# Side-chain substitutions in a minibinder against a bacterial enzyme

The target is bacterial 3-deoxy-manno-octulosonate cytidylyltransferase.

Target sequence: MTKIYGIVPARMAASRFPGKPMYPILGRPMVEHVFLRAAMYQGWSKLTLATCDDEIANFAASKGISCTMTGSHHTRALDRVAEAVQRLGEPVAEDDIVVCVQGDEPMMRPDMINVVIEPLLHDASKAGTILAMHIVDKDIWTNPDTVKLVHNATGEVLYTSRAPLPYCKGEFSADLMARRIYGIFAFRWKYLKMFTEHAETRLEQLEACDSNRILDMSFRQHIAPYPNIQSYSVDSPGDIALVEKYMQGDALWESYK

Starting minibinder: GEEERERERARLERRLAAVERAYRRVKERQRRLKALLERVLAAGGSSGRYKRRVERIRRAIARALYIKNELAVEIQVIEVMLAKL

Nothing here is measured in a lab: the structures are predicted, and each effect is judged by computation from the modelled interface.

1. Gln76Gly, in the binder's second helix, makes predicted binding weaker. The glutamine rests against target Pro227 and Asn228 and hydrogen-bonds to the Asn228 backbone, while glycine holds no consistent contact. Binder Val77 picks up target His134, but that apparently cannot replace the missing side chain, and glycine may also loosen the helix. The starting design remains the current lead.

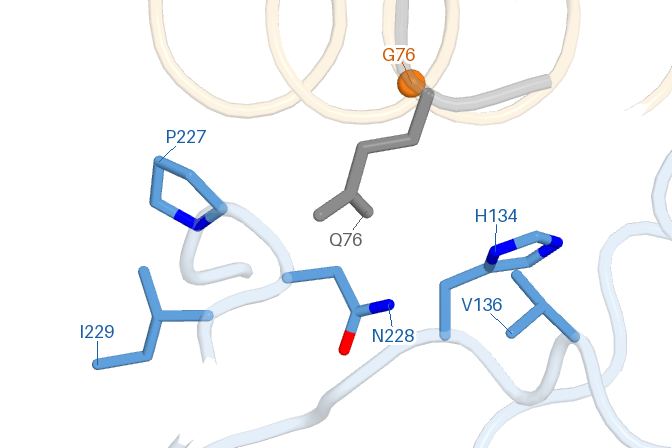
Gln76Gly near target His134, Pro227 and Asn228, with the old side chain in gray, the new residue in orange and target residues in blue. Throughout, dashed lines are the polar contacts of just the one model drawn; the text goes by what most predictions agree on, which may be fewer bonds.

2. Val73Thr, a turn earlier on the same helix, scores below the current lead and is dropped. Valine sits among target His134, Met177 and Pro227; threonine keeps the first two and loses the proline. Binder Gln76 also leaves that proline, and binder Asn69 loses its hydrogen bond to the backbone of target Pro225, although binder Arg63 gains a salt bridge to target Glu118. Since valine and threonine have similar shapes, the likely cost is a polar hydroxyl in a largely nonpolar patch.

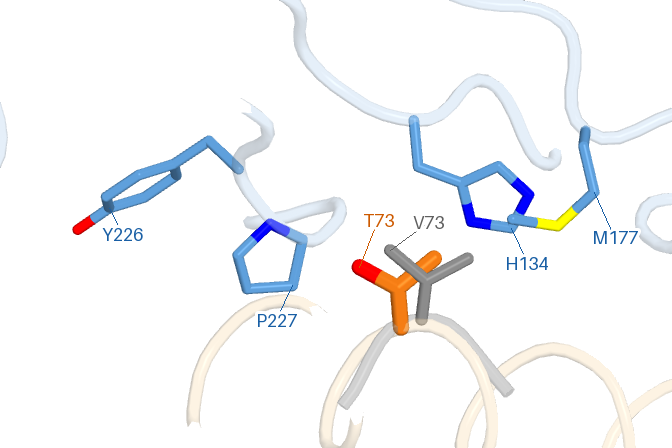
Val73Thr with target His134, Met177, Tyr226 and Pro227.

3. Gln76Phe is predicted to be harmless, with no gain either. The ring trades glutamine's contacts for packing against target His134 and Ile229, and the binder shifts. Binder Arg15 now pairs with target Asp175, and binder Arg58 and Ile61 reach target His122, while binder Leu65, Asn69 and Val77 each give up a contact. Compared with glycine, phenylalanine seems able to compensate for the lost hydrogen bond. The current lead keeps Gln76.

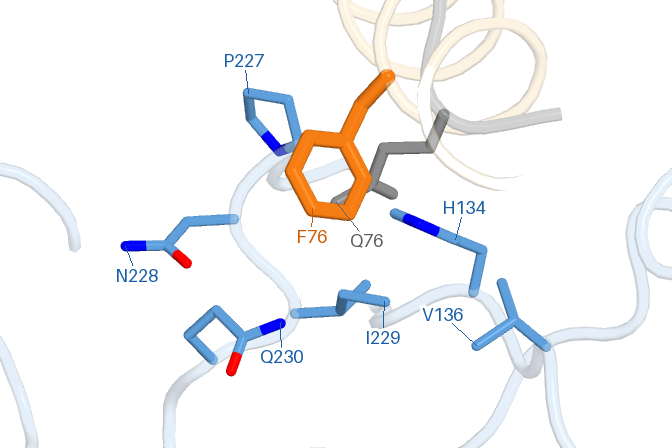
Gln76Phe beside target His134, Pro227, Asn228 and Ile229.

4. With Val77Ala, predicted binding is stronger. Valine at this second-helix position touches target Ala174 and Asp175, whereas alanine touches Ala174 and Met177. Binder Arg15 forms a salt bridge to target Asp175, binder Gln76 reaches target Val136, and binder Glu74 meets target Met177 as binder Val73 lets go of it. A smaller side chain probably lets the helix settle more comfortably against this surface. This variant becomes the current lead.

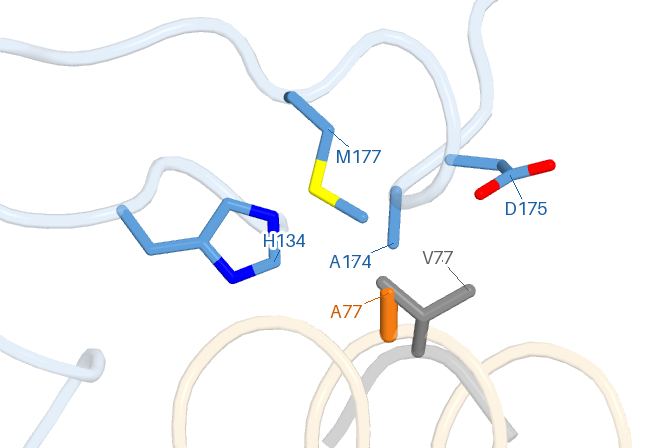
Val77Ala with target His134, Ala174, Asp175 and Met177.

5. Tyr66Glu scores far below the current lead and is discarded. In the middle of the second helix, tyrosine lies against target Pro225; with glutamate, the binder can no longer be placed reliably. Aromatic rings pack well against proline, and a flexible, charged side chain is presumably a poor stand-in for that broad face.

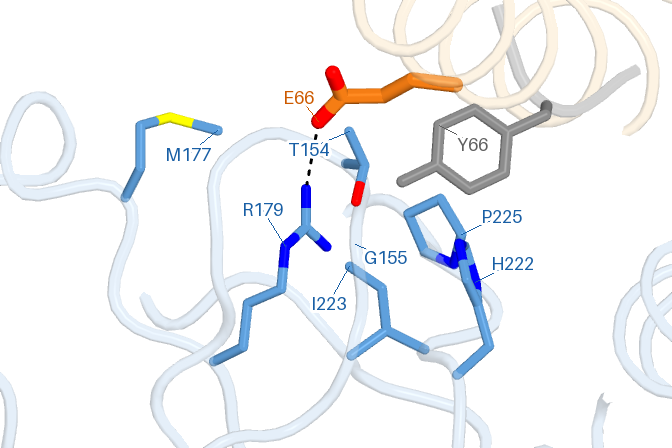
Tyr66Glu among target Thr154, Gly155, Arg179, Ile223 and Pro225.

6. Val73Phe is predicted to be very harmful. The current lead's valine fits against target His134 and Pro227, but the variant has no dependable binding arrangement from which to read new contacts. The ring is probably too large for the space. Together with the threonine result, this suggests that the position needs something both compact and nonpolar, and Val73 stays.

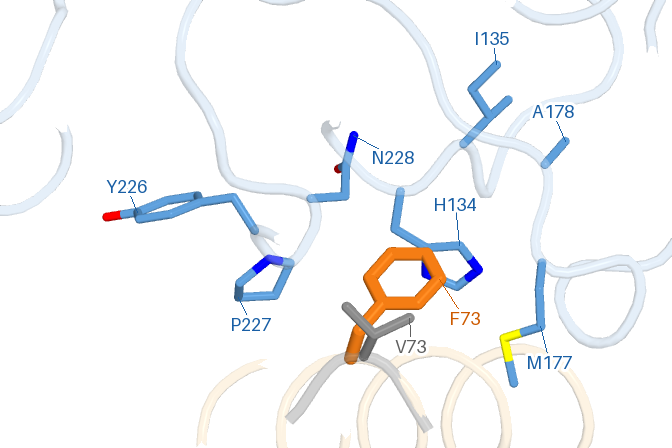
Val73Phe laid onto the earlier design's pose, near target His134, Met177, Tyr226 and Pro227.

7. Arg59Lys leaves predicted binding about the same. In the current lead, this arginine early in the second helix has no lasting contact with the target. Lysine reaches target Leu121, and binder Asn69 adds a contact with target Tyr226. Both side chains are long and positively charged, which may make them interchangeable at the edge of the interface. The substitution is not carried forward.

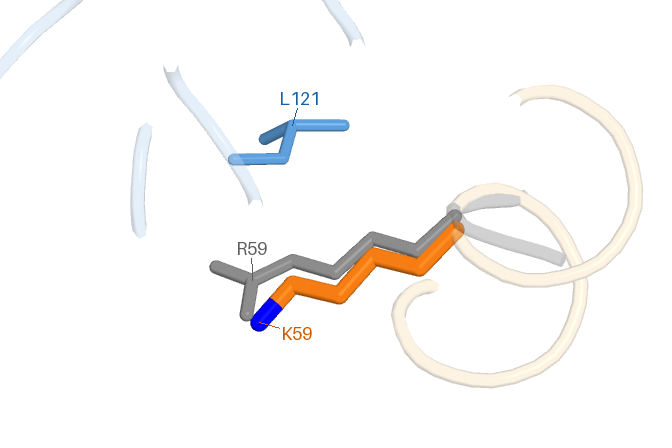
Arg59Lys beside target Leu121, with the old binder laid onto the new pose.

8. Gln30Glu, in the binder's first helix, is predicted to be helpful. Neither glutamine nor glutamate makes a steady contact with the target, so the contacts do not explain the gain. The added negative charge might suit the arginine-rich binder itself, but that is conjecture. The current lead now carries Gln30Glu + Val77Ala.

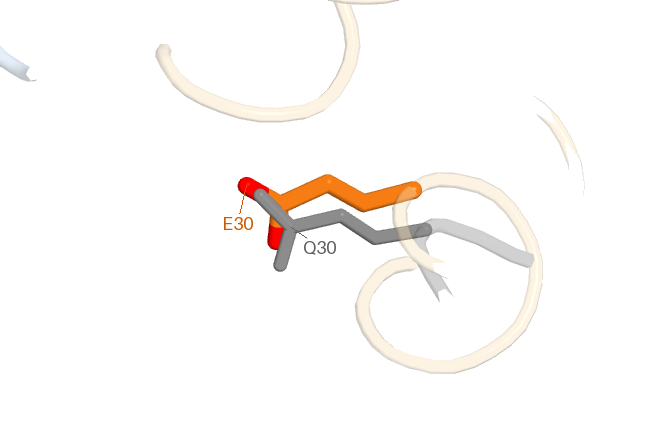
Gln30Glu, with no target residue close enough to be drawn.

9. Ala62Ile scores about level with the current lead. Alanine on the second helix touches target Glu118, and isoleucine keeps that contact while extending to target Asn114. Binder Tyr66 adds target Val115 and Ala224, and binder Val73 adds target Tyr226, but binder Asn69 stops packing against target Pro225. There appears to be room for extra bulk here without any reward for it, so Ala62 is retained.

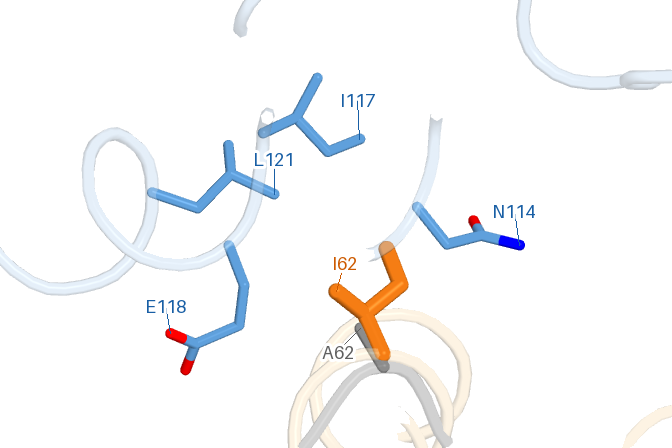
Ala62Ile near target Asn114, Ile117, Glu118 and Leu121, with the old binder laid onto the new pose.

10. With Glu70Lys, predicted binding is far weaker. This second-helix glutamate forms a salt bridge with target Arg179 and leans on target Pro225, while the lysine variant finds no convincing position on the target. Reversing the charge would turn attraction to the arginine into repulsion, which is the likeliest explanation. The current lead keeps Glu70.

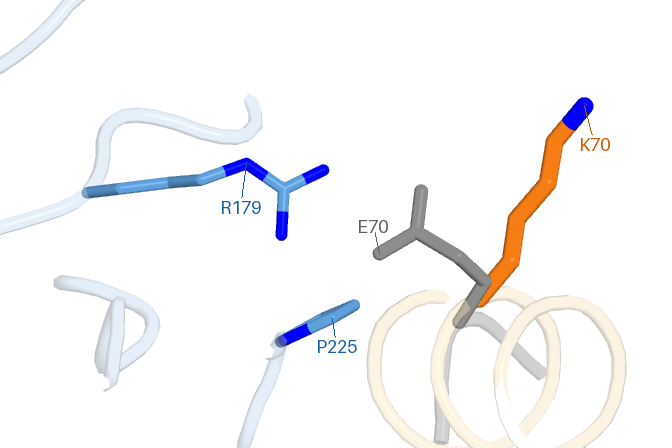
Glu70Lys laid onto the earlier design's pose, beside target Arg179 and Pro225.

11. Asn69Ile is predicted to be neutral. Asparagine, also on the second helix, touches target Pro225 and hydrogen-bonds to its backbone. An isoleucine side chain cannot make that bond and instead meets target Asp111, Val115 and Tyr226. Binder Tyr66 and Val73 gain packing too, while binder Ala72 loses target Pro227. The new packing seems to balance the losses, and the current lead is unchanged.

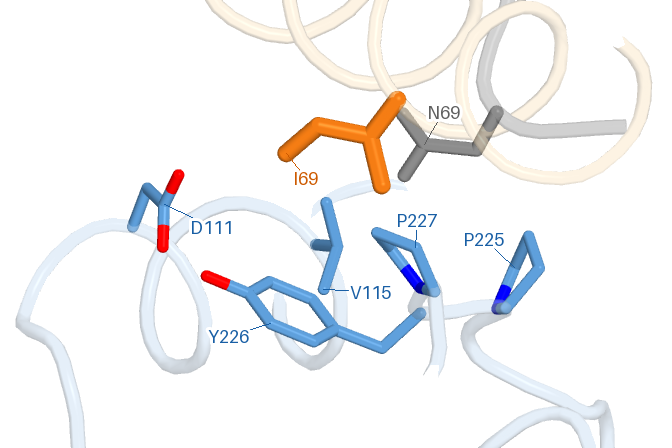
Asn69Ile with target Asp111, Val115, Pro225 and Tyr226.

12. Gln76Asp makes little difference to predicted binding. In the current lead, glutamine hydrogen-bonds to target His134 and the Asn228 backbone, and lies against Val136, Pro227 and Asn228. The shorter aspartate retains only Pro227. The binder moves, losing contacts at its Ala62, Asn69 and Ala72 but bringing its Lys34 into a salt bridge with target Glu118 and its Arg58 against target His122. Binder Glu30 also ends up near the like charge of target Glu118. As with phenylalanine, gains elsewhere may offset the local losses. Gln76 stays.

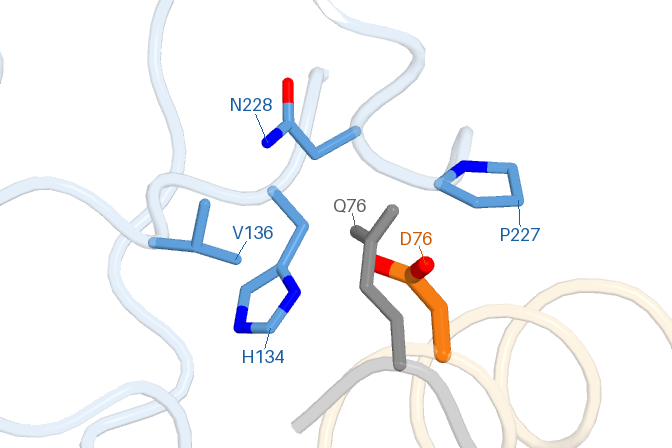
Gln76Asp near target His134, Val136, Pro227 and Asn228.

13. Ala77Leu scores far below the current lead. Alanine tucks against target Ala174 and Met177, whereas leucine leaves the binder's placement uncertain. The side chains tried here follow a trend in size: alanine scores above valine, and the larger leucine fares very poorly. The helix likely passes too close to the target to accommodate bulk, and Ala77 is kept.

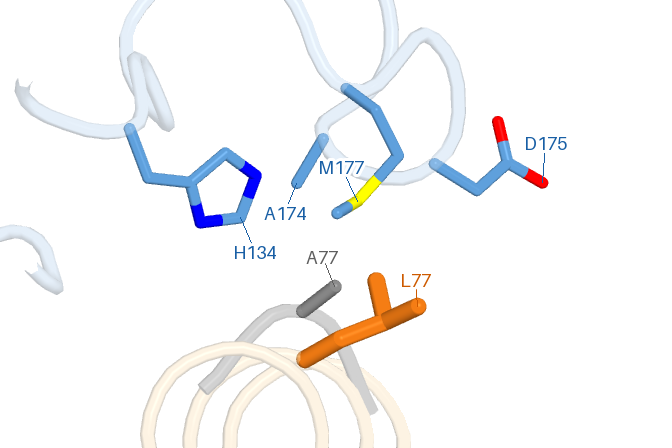
Ala77Leu with target His134, Ala174, Asp175 and Met177.

14. Asn69Gly makes predicted binding stronger. Glycine gives up asparagine's hydrogen bond and only grazes target Pro225, and the binder repositions. Binder Lys34 forms a salt bridge with target Glu118, despite binder Glu30 coming near the same negative charge, and binder Arg58 hydrogen-bonds to target His122. Binder Ala62 leaves target Glu118, and binder Ala72 and Val73 leave target Pro227. The isoleucine variant already suggests that asparagine's bond is dispensable, and removing the side chain may free the helix to sit more favorably. This variant becomes the current lead.

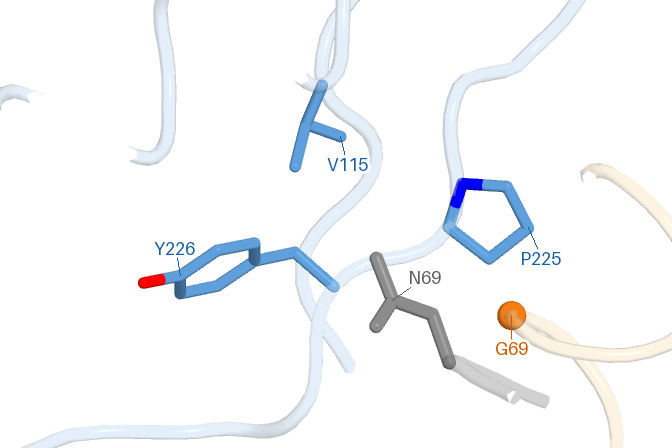
Asn69Gly beside target Val115, Pro225 and Tyr226.

The best design overall carries Gln30Glu + Asn69Gly + Val77Ala. It scores far above the starting design, and its interface is predicted with confidence.

Final sequence: GEEERERERARLERRLAAVERAYRRVKERERRLKALLERVLAAGGSSGRYKRRVERIRRAIARALYIKGELAVEIQAIEVMLAKL

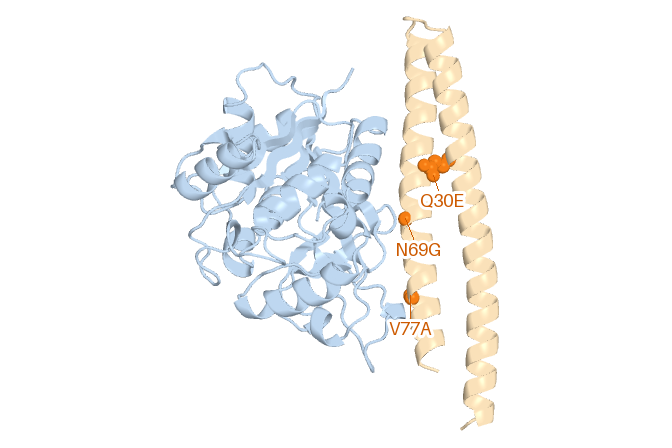
The whole final complex, with the target in pale blue, the binder in pale orange and the side chains that differ from the start as orange spheres.

Against this target, the predictions favor a binder whose second helix lies close to the surface around target Pro225, Arg179 and His134. Three binder positions appear to carry that interface. Position 66 favors an aromatic tyrosine, which in the final model lies against target Pro225, Ile223 and the Ala153 to Gly155 loop and hydrogen-bonds to the Gly155 backbone. Position 70 favors a negative charge facing target Arg179, and position 73 a compact, nonpolar valine against target His134 and Met177.

Beside these anchors, small residues do best: glycine at binder position 69 and alanine at 77. Position 76 accepts glutamine, phenylalanine or aspartate, and positions 59 and 62 tolerate the substitutions tried. Glutamate is favored over glutamine at 30, for reasons the contacts leave open. Around the edges, the final model pairs binder Arg15 with target Asp175, binder Lys34 with target Glu118 and binder Arg58 with target His122, though no variant tests these pairs directly.

The predictions argue against bulk at binder positions 73 and 77, a polar threonine at 73, a positive charge at 70, glutamate in place of the ring at 66, and glycine at 76.